An aspartate, set in a cluster of other acidic residues, is the landmark of this site. The target is a HAD domain-containing protein from Bacteroidota, and the binder is a 77-residue minibinder with three helices. All structures and binding outcomes here come from computational prediction, and none has been measured in an experiment.

Target sequence: MQKIIFLDFDGVLNSGDNSRALSRLSFDDPAITNTFIAGFEFDERCVRWLTYIINSTGAKIVVSSSWRLNYTLEEMRAIWKHFNLPGELIGYTPFIDNEFAEIFDGAEIKPVERGKEIEMWLNRNKTDKYCIIDDDFDMLPNQIFVQTDPEFGLTYETAKLVVEYLTD

Starting binder: MKFSEEELELYFGFKRLVKIARYLLVYMKKRGFSEEDIKEMRELLKRIEIAFYGPLDAEEYEELIELLKKAIKYAMQ

Backbone model:
Amino acid sequence: MQKIIFLDFDGVLNSGDNSRALSRLSFDDPAITNTFIAGFEFDERCVRWLTYIINSTGAKIVVSSSWRLNYTLEEMRAIWKHFNLPGELIGYTPFIDNEFAEIFDGAEIKPVERGKEIEMWLNRNKTDKYCIIDDDFDMLPNQIFVQTDPEFGLTYETAKLVVEYLTD
Amino acid sequence: MKFSEEELELYFGFKRLVKIARYLLVYMKKRGFSEEDIKEMRELLKRIEIAFYGPLDAEEYEELIELLKKAIKYAMQ
Repeated sequence: MQKIIFLDFDGVLNSGDNSRALSRLSFDDPAITNTFIAGFEFDERCVRWLTYIINSTGAKIVVSSSWRLNYTLEEMRAIWKHFNLPGELIGYTPFIDNEFAEIFDGAEIKPVERGKEIEMWLNRNKTDKYCIIDDDFDMLPNQIFVQTDPEFGLTYETAKLVVEYLTD
Repeated sequence: MKFSEEELELYFGFKRLVKIARYLLVYMKKRGFSEEDIKEMRELLKRIEIAFYGPLDAEEYEELIELLKKAIKYAMQ
């Protein structure tokens, strides 16, 4: 009976299209850079599509975003309220310790893949249906995953797929 | 306006920098680093976030990689 969305934020609830517009508007306001998220704006279009998903499915939200690393769940719920975001936050995917490889001349640090953190949550929590919403490429091959384009975030097409995965 | 291929590559580069910086801050807190070290790492994270959520700049990306490498090396001694 429990339906879960594993929700990323960057490239899902915000978008390259909207972020570029907002950065032009806020270029001259240094106060925006001094608050936790006060100058940040989620894309209203993406938020409306998340609202559509939640209203269509009754799914609960588990935050998979790296935002979860620096905010407690209580703080994240305050962020949710501040931005009038829909749905119920019920938890975070776990933090999995990883070894940082030294960045060297174009080498990248390869943290634990997000799909593995999601798999750990699923192994610990009974779930009837789930869907991952993320713009990145680091999910496990057999996971139910709707990939967004970070330029646009959630759209009608991706939201429809999420609802389909969560309903049958 | 659609991301060019160069902008998209830079976007995912910055997104990974932000992710790594957030992980490093948690790591440093768990390992009991001083309040001064945590403050410095939080300031670096803030700078990376501002760069990611603002206009993407390849020169700033390269500078931030070097700063983050230094922070990682310090934290993992």

The landmark is target Asp8, and its cluster includes Asp10, Asp134 and Asp135. The binder lays helix 1 across the site, from target Pro150 at one end to Phe95 and Phe100 at the other. Each design mutates the parent sequence, meaning the best binder so far, and is compared with it.

## Design 1

M1R and K2N in the opening loop, with Y11H and R22L in helix 1, are inferior by the score. Leu22 still touches target Ser66, Leu69 and Asn70 but lacks arginine's hydrogen bond to Ser66. Backbone hydrogen bonds also disappear at binder position 1 and between position 11 and target Gly11. These polar losses may add up.

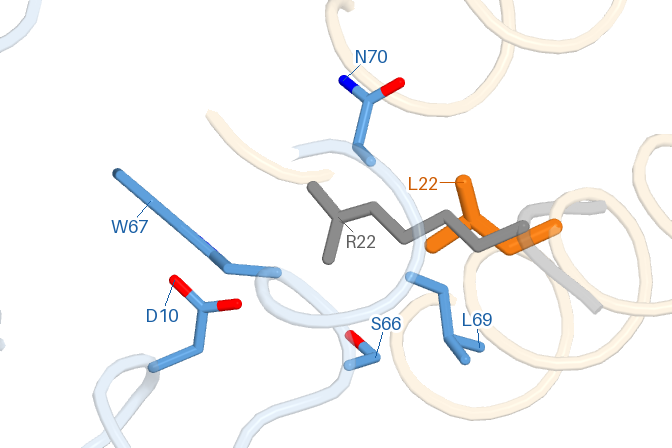
R22L beside target Ser66, Trp67, Leu69 and Asn70, with the old side chain gray, the new one orange and target residues blue. In every panel, a dashed line is a polar contact in that particular model; the discussion ignores those that don't recur across predictions.

## Design 2

With Y11W, K19R and Y23E, all in helix 1, computed binding goes up. Trp11 keeps the hydrogen bond to target Asp135 and spreads its larger ring over Asp10, Gly11 and Pro150. Arg19 forms a salt bridge with target Glu117, where lysine paired with Asp138. Glu23 gives up target Leu69 and Glu117 but still touches Phe95 and Phe100. No single mutation can take the credit, and all three enter the parent sequence.

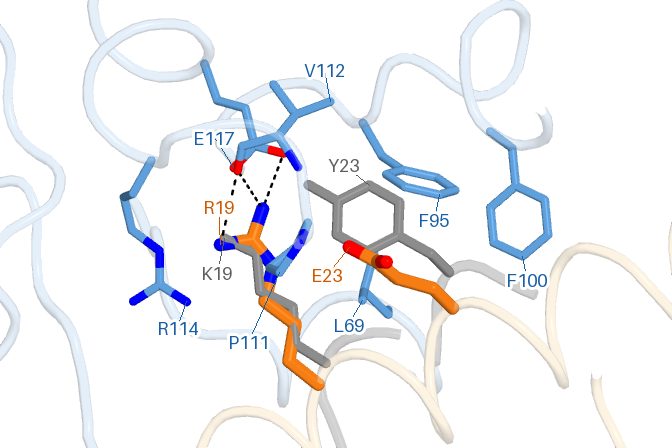
K19R and Y23E with target Phe95, Phe100, Pro111, Arg114 and Glu117.

## Design 3

K2R, R16S, E23Y and M76L leave computed binding about level. Arg2 preserves the salt bridge to target Asp149, and Tyr23 trades target Phe100 for Leu69. Ser16 drops arginine's contacts with target Ile109 through Pro111, and Leu76 in helix 3 loses Phe100. These contacts may be dispensable, or their loss offset. The parent sequence stays.

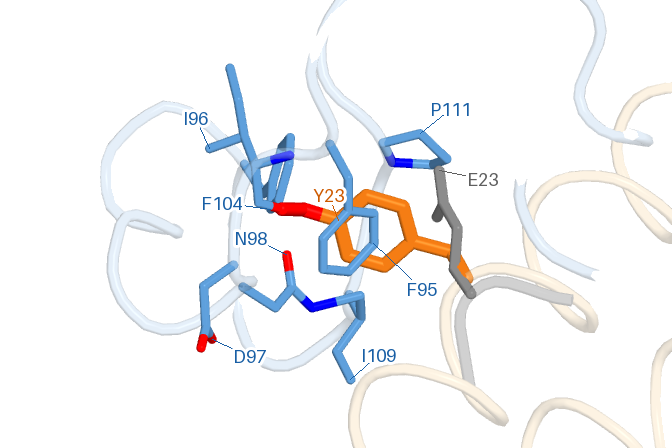
E23Y with target Phe95, Asp97, Asn98 and Pro111.

## Design 4

F3W, L8R and Y53F are together neither superior nor inferior by the score. Trp3 keeps most of phenylalanine's contacts, and Arg8 forms salt bridges with target Asp149 and Glu151. In helix 2, Phe53 lacks the hydroxyl that bonded to target Asp10 and Trp67, and rests against Ile37 and Phe40. Gains and losses may cancel, and nothing is carried forward.

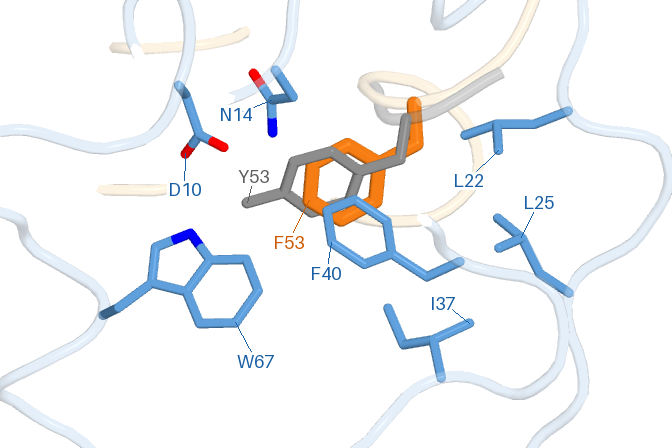
Y53F with target Asp10, Ile37, Phe40 and Trp67.

## Design 5

Computed binding goes down with E23A, I50R, F52A and M76Q. Ala23 still touches both target phenylalanines, and Gln76 moves from target Phe100 to Phe104. The clearer losses lie in helix 2, where Arg50 leaves target Leu25 and Phe27 and Ala52 no longer reaches Asp10. Reduced packing there is a plausible cause.

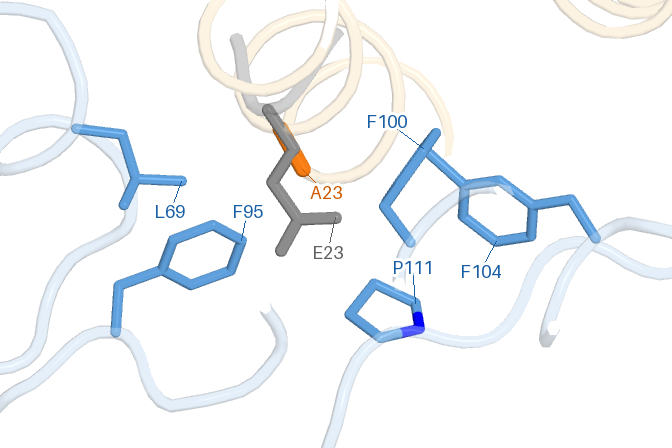
E23A with target Leu69, Phe95 and Phe100.

## Design 6

The combination K2F, F3L, K15E and R16K is inferior by the score. Binder Lys15 in helix 1 had salt bridges to target Asp8, Asp134 and Asp135. Glutamate puts a negative charge among those same aspartates, so repulsion is a likely cause. Phe2 also loses the salt bridge to target Asp149, while Leu3 retains only Glu151 and Lys16 only Pro111.

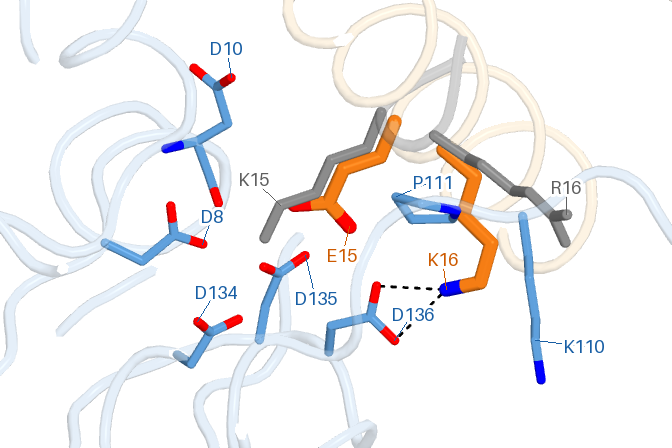
K15E and R16K with target Asp8, Asp10, Pro111, Asp134 and Asp135.

## Design 7

W11Y, R19K, K46A and Y61L send computed binding down. Tyr11 regains its hydrogen bond to target Gly11 but covers less of the site, and Lys19 loses target Pro111 and Glu117. Ala46 leaves target Phe27, while position 61 has no lasting contact either way. The result fits a preference for Trp11, Arg19 or both, without isolating either.

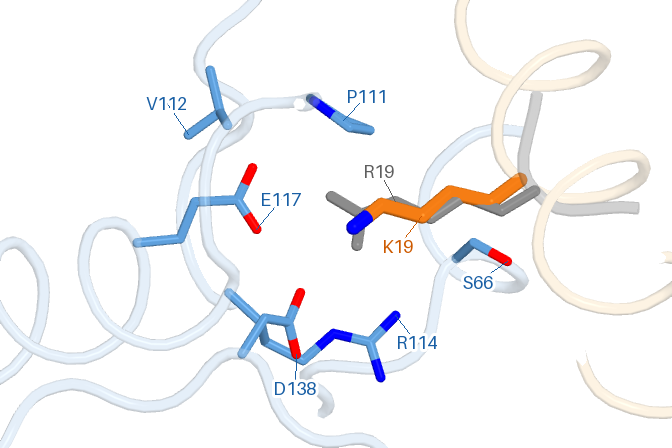
R19K with target Ser66, Pro111, Arg114 and Glu117.

## Design 8

F3W, L8Y, R16S and L25K give a design that is superior by the score. Where leucine touched only target Pro150, Tyr8 also lies against Asp149 and hydrogen bonds to Asp149 and Glu151. Lys25, farther along helix 1, turns a glancing contact with target Asn70 into a hydrogen bond. Trp3 stays against target Gly16, Pro150 and Glu151, and Ser16 merely grazes Pro111. Binder Arg19 exchanges target Glu117 for Asp136.

F3W and R16S each appeared in a level design, which points tentatively to Tyr8 or Lys25. All four join the parent sequence.

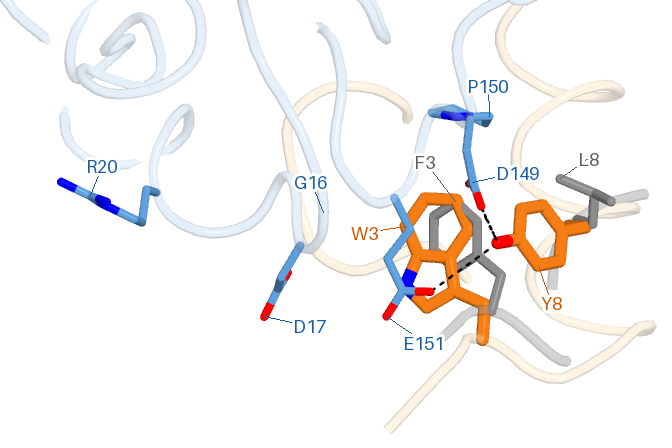
F3W and L8Y with target Gly16, Asp149, Pro150 and Glu151.

## Design 9

Under W11L, E23V and Y53V, computed binding goes down sharply. The model cannot place the binder reliably, so only the old contacts guide us. In the parent sequence, Trp11 hydrogen bonds to target Asp135, Glu23 to the Val112 backbone, and Tyr53 to Asp10 and Trp67. The replacements are smaller and have no polar side-chain groups.

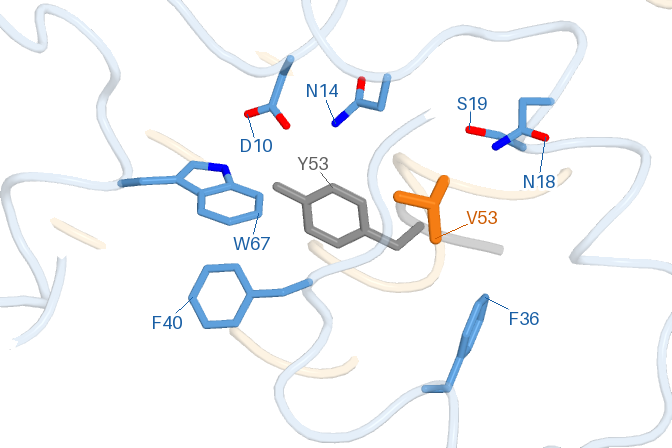
Y53V with target Asp10, Phe40 and Trp67.

## Design 10

F12H, E49R and M76K, one in each helix, are inferior by the score. His12 keeps target Asp135 and Phe137 but loses Pro150. Arg49 trades a hydrogen bond to target Asn70 for contact with Ile37. Lys76 bonds to the backbone of target Phe100 but leaves Ala101 and Phe104. Positions 12 and 76 may be better served by nonpolar side chains.

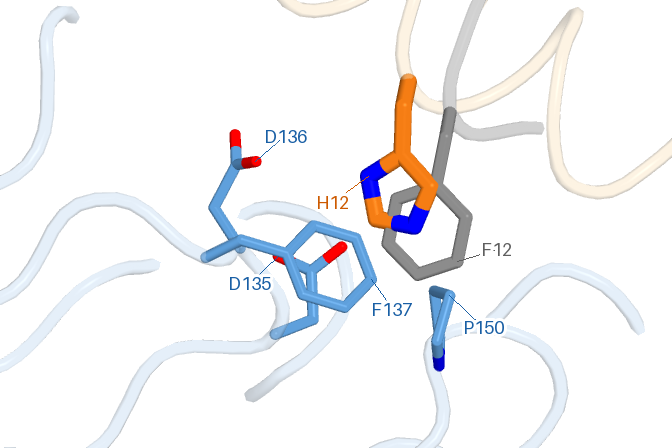
F12H with target Asp135, Phe137 and Pro150.

## Design 11

W11F, R19P and R22P prove far inferior by the score. No trustworthy binding arrangement emerges. Proline lacks a backbone NH, so two of them probably distort helix 1. They also remove the arginines that reached target Ser66, Asp136 and Asp138, and Phe11 cannot donate tryptophan's hydrogen bond to target Asp135.

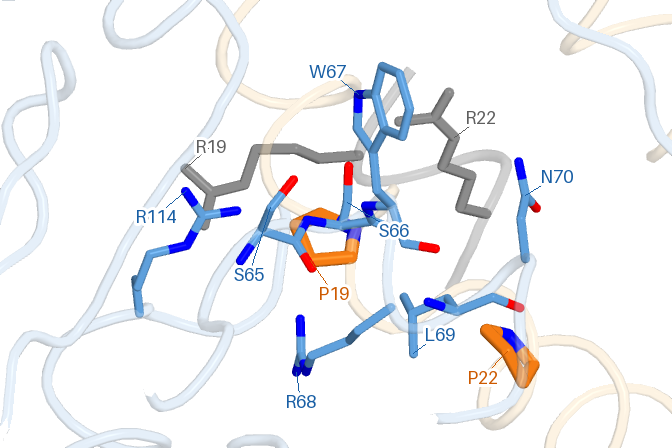
R19P and R22P, laid onto the parent sequence's pose, with target Ser66, Leu69, Asn70 and Arg114.

## Design 12

Computed binding goes down steeply with W3K, R22N and I72V. The binder's position becomes uncertain. Lys3 removes the ring that lay against target Gly16 and Pro150. Asn22 may be too short to span target Ser66, Leu69 and Asn70, and Val72 trims a helix 3 side chain that touched target Phe104 and Ile109.

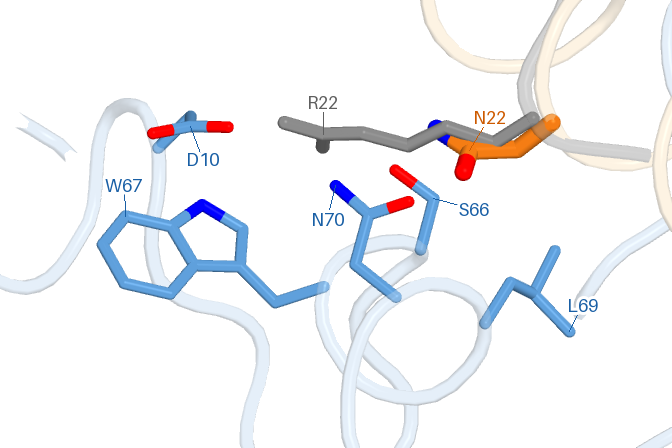
R22N, laid onto the parent sequence's pose, with target Ser66, Leu69 and Asn70.

## Design 13

R19Q, E23Q, K25N and K69E make a design that is inferior by the score. Gln23 reproduces glutamate's packing and hydrogen bond, and Glu69 still touches target Ile109. Gln19, however, keeps only target Ser66, losing the salt bridges to Asp136 and Asp138, and Asn25 no longer reaches target Asn70. Positions 19 and 25 are therefore the likelier causes.

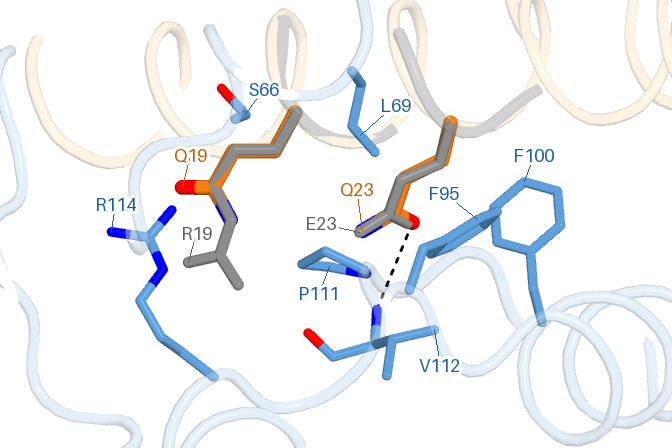
E23Q and R19Q with target Ser66, Phe95, Phe100, Pro111 and Val112.

## Design 14

With W3K, R22Y and G54N, computed binding goes down by a wide margin. Lys3 touches only target Glu151, losing Gly16, Pro150 and the backbone hydrogen bond. Tyr22 preserves arginine's packing but not its hydrogen bond to target Ser66. Asn54, in the loop after helix 2, only brushes the target. Binder Arg19 also loses its bond to target Val112, suggesting that the disturbance spreads.

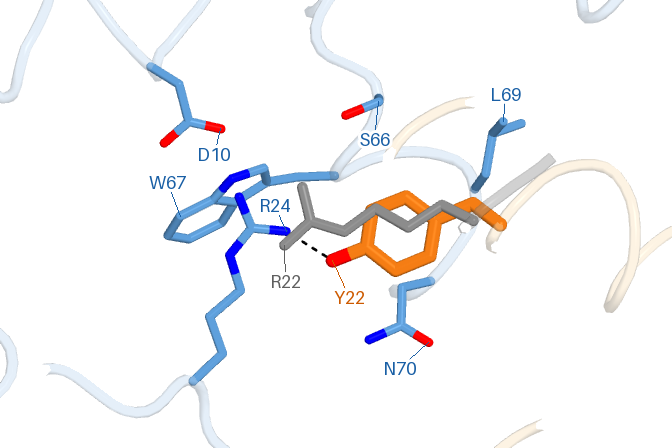
R22Y with target Ser66, Trp67, Leu69 and Asn70.

## Design 15

K15V, I20Y, R31K and Y53L are greatly inferior by the score. The prediction gives no dependable placement. Val15 cannot balance the charge of the target's aspartates, and Leu53 cannot bond to target Asp10 or Trp67. Tyr20 may crowd the space isoleucine filled between target Phe100 and Pro111, and Lys31 may not reach target Asp97 and Asn98 as arginine did.

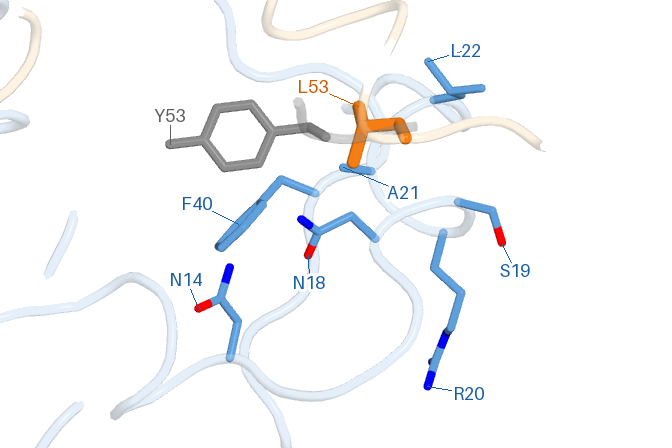
Y53L, laid onto the parent sequence's pose, with target Asn14, Asn18, Ser19 and Phe40.

## Design 16

K15W, R19I, E23A and M76R bring computed binding far down. Again the binder has no well-defined position. Both positive charges facing the target's aspartates are gone, a plausible main cause. Ala23 also shortens a side chain that reached target Val112, and Arg76 brings charge to a nonpolar patch around target Phe100.

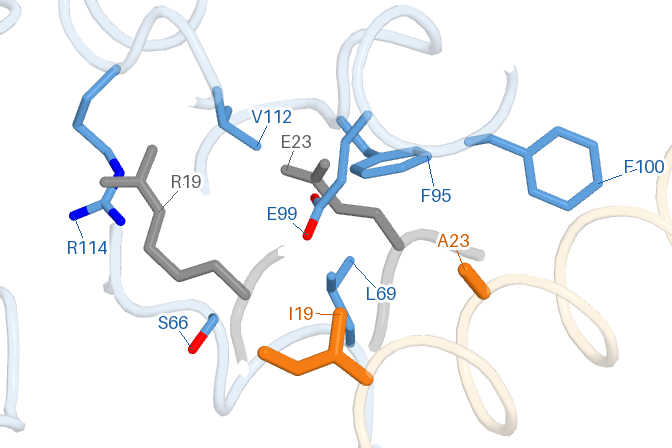
E23A and R19I with target Ser66, Phe95, Phe100, Val112 and Arg114.

## Design 17

By the score, R22I, I50T and G54R are inferior. Ile22 keeps the packing but loses the hydrogen bond to target Ser66. Position 50 has no lasting contact before or after, and Arg54 gains a backbone hydrogen bond to target Asn18. The binder shifts, and its Arg19 loses the salt bridge to target Asp136, which may contribute.

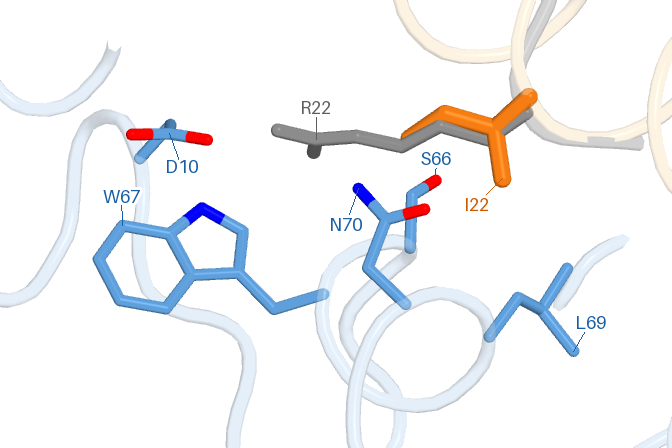
R22I with target Ser66, Trp67, Leu69 and Asn70.

## Design 18

Computed binding goes down heavily with W3Q, R22L, G54Y and P55A. No reliable complex is predicted. The aromatic ring at position 3 and arginine's hydrogen bond to target Ser66 are both removed. Binder Gly54 and Pro55 had no lasting target contacts, though replacing them could reshape the loop beside Tyr53.

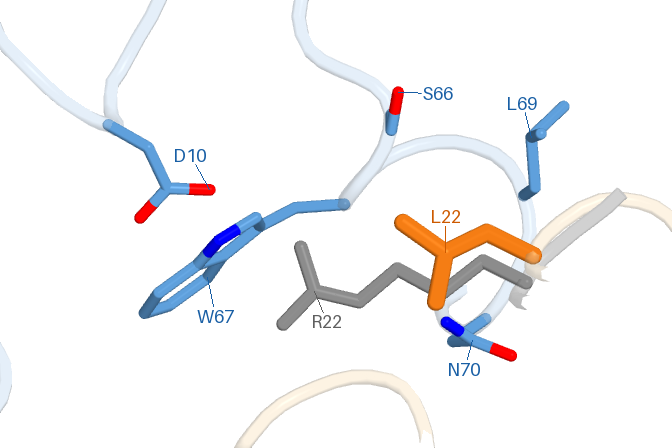
R22L with target Ser66, Trp67, Leu69 and Asn70.

## What the target wants

The best binder is design 8, which is far superior to the start by the score and has a confidently predicted interface. It carries F3W, L8Y, Y11W, R16S, K19R, Y23E and L25K.

Final binder: MKWSEEEYELWFGFKSLVRIARELKVYMKKRGFSEEDIKEMRELLKRIEIAFYGPLDAEEYEELIELLKKAIKYAMQ

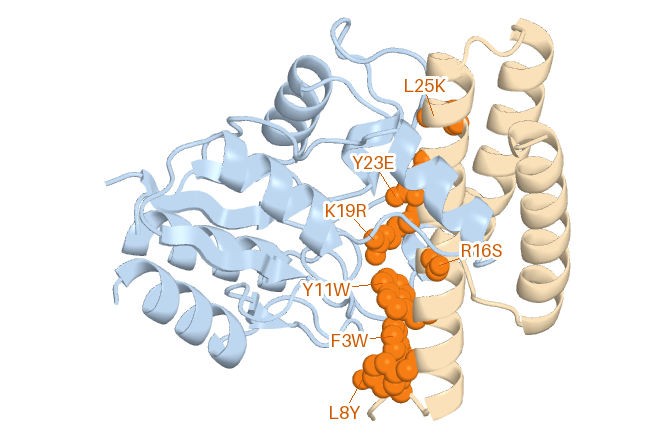
The final complex, with the target pale blue, the binder pale orange and the side chains that differ from the start as orange spheres.

Because mutations always come in groups, preferences at single positions remain inferences. The predictions favor a binder whose helix 1 supplies positive charge to the target's acidic cluster: Lys15 for Asp8, Asp134 and Asp135, and Arg19 for Asp136 and Asp138. They also favor binder Arg22, which both packs against and hydrogen bonds to target Ser66. Every design replacing one of these three is inferior by the score.

Around target Pro150, the predictions favor aromatic rings at binder positions 3, 8, 11 and 12, with Tyr8 and Trp11 also donating hydrogen bonds to acidic residues. Binder Lys25 and Glu49 offer polar partners to target Asn70, while Ile20, Ile72 and Met76 cover the nonpolar patch around target Phe100, Phe104 and Ile109. Position 53 appears to want a ring, tyrosine or phenylalanine. Position 16 tolerates serine, and position 23 seems to accept tyrosine as well as glutamate.

The predictions argue against an acidic or nonpolar residue at binder position 15, prolines in the middle of helix 1, polar replacements at position 76, and non-aromatic side chains at positions 3, 11 and 53.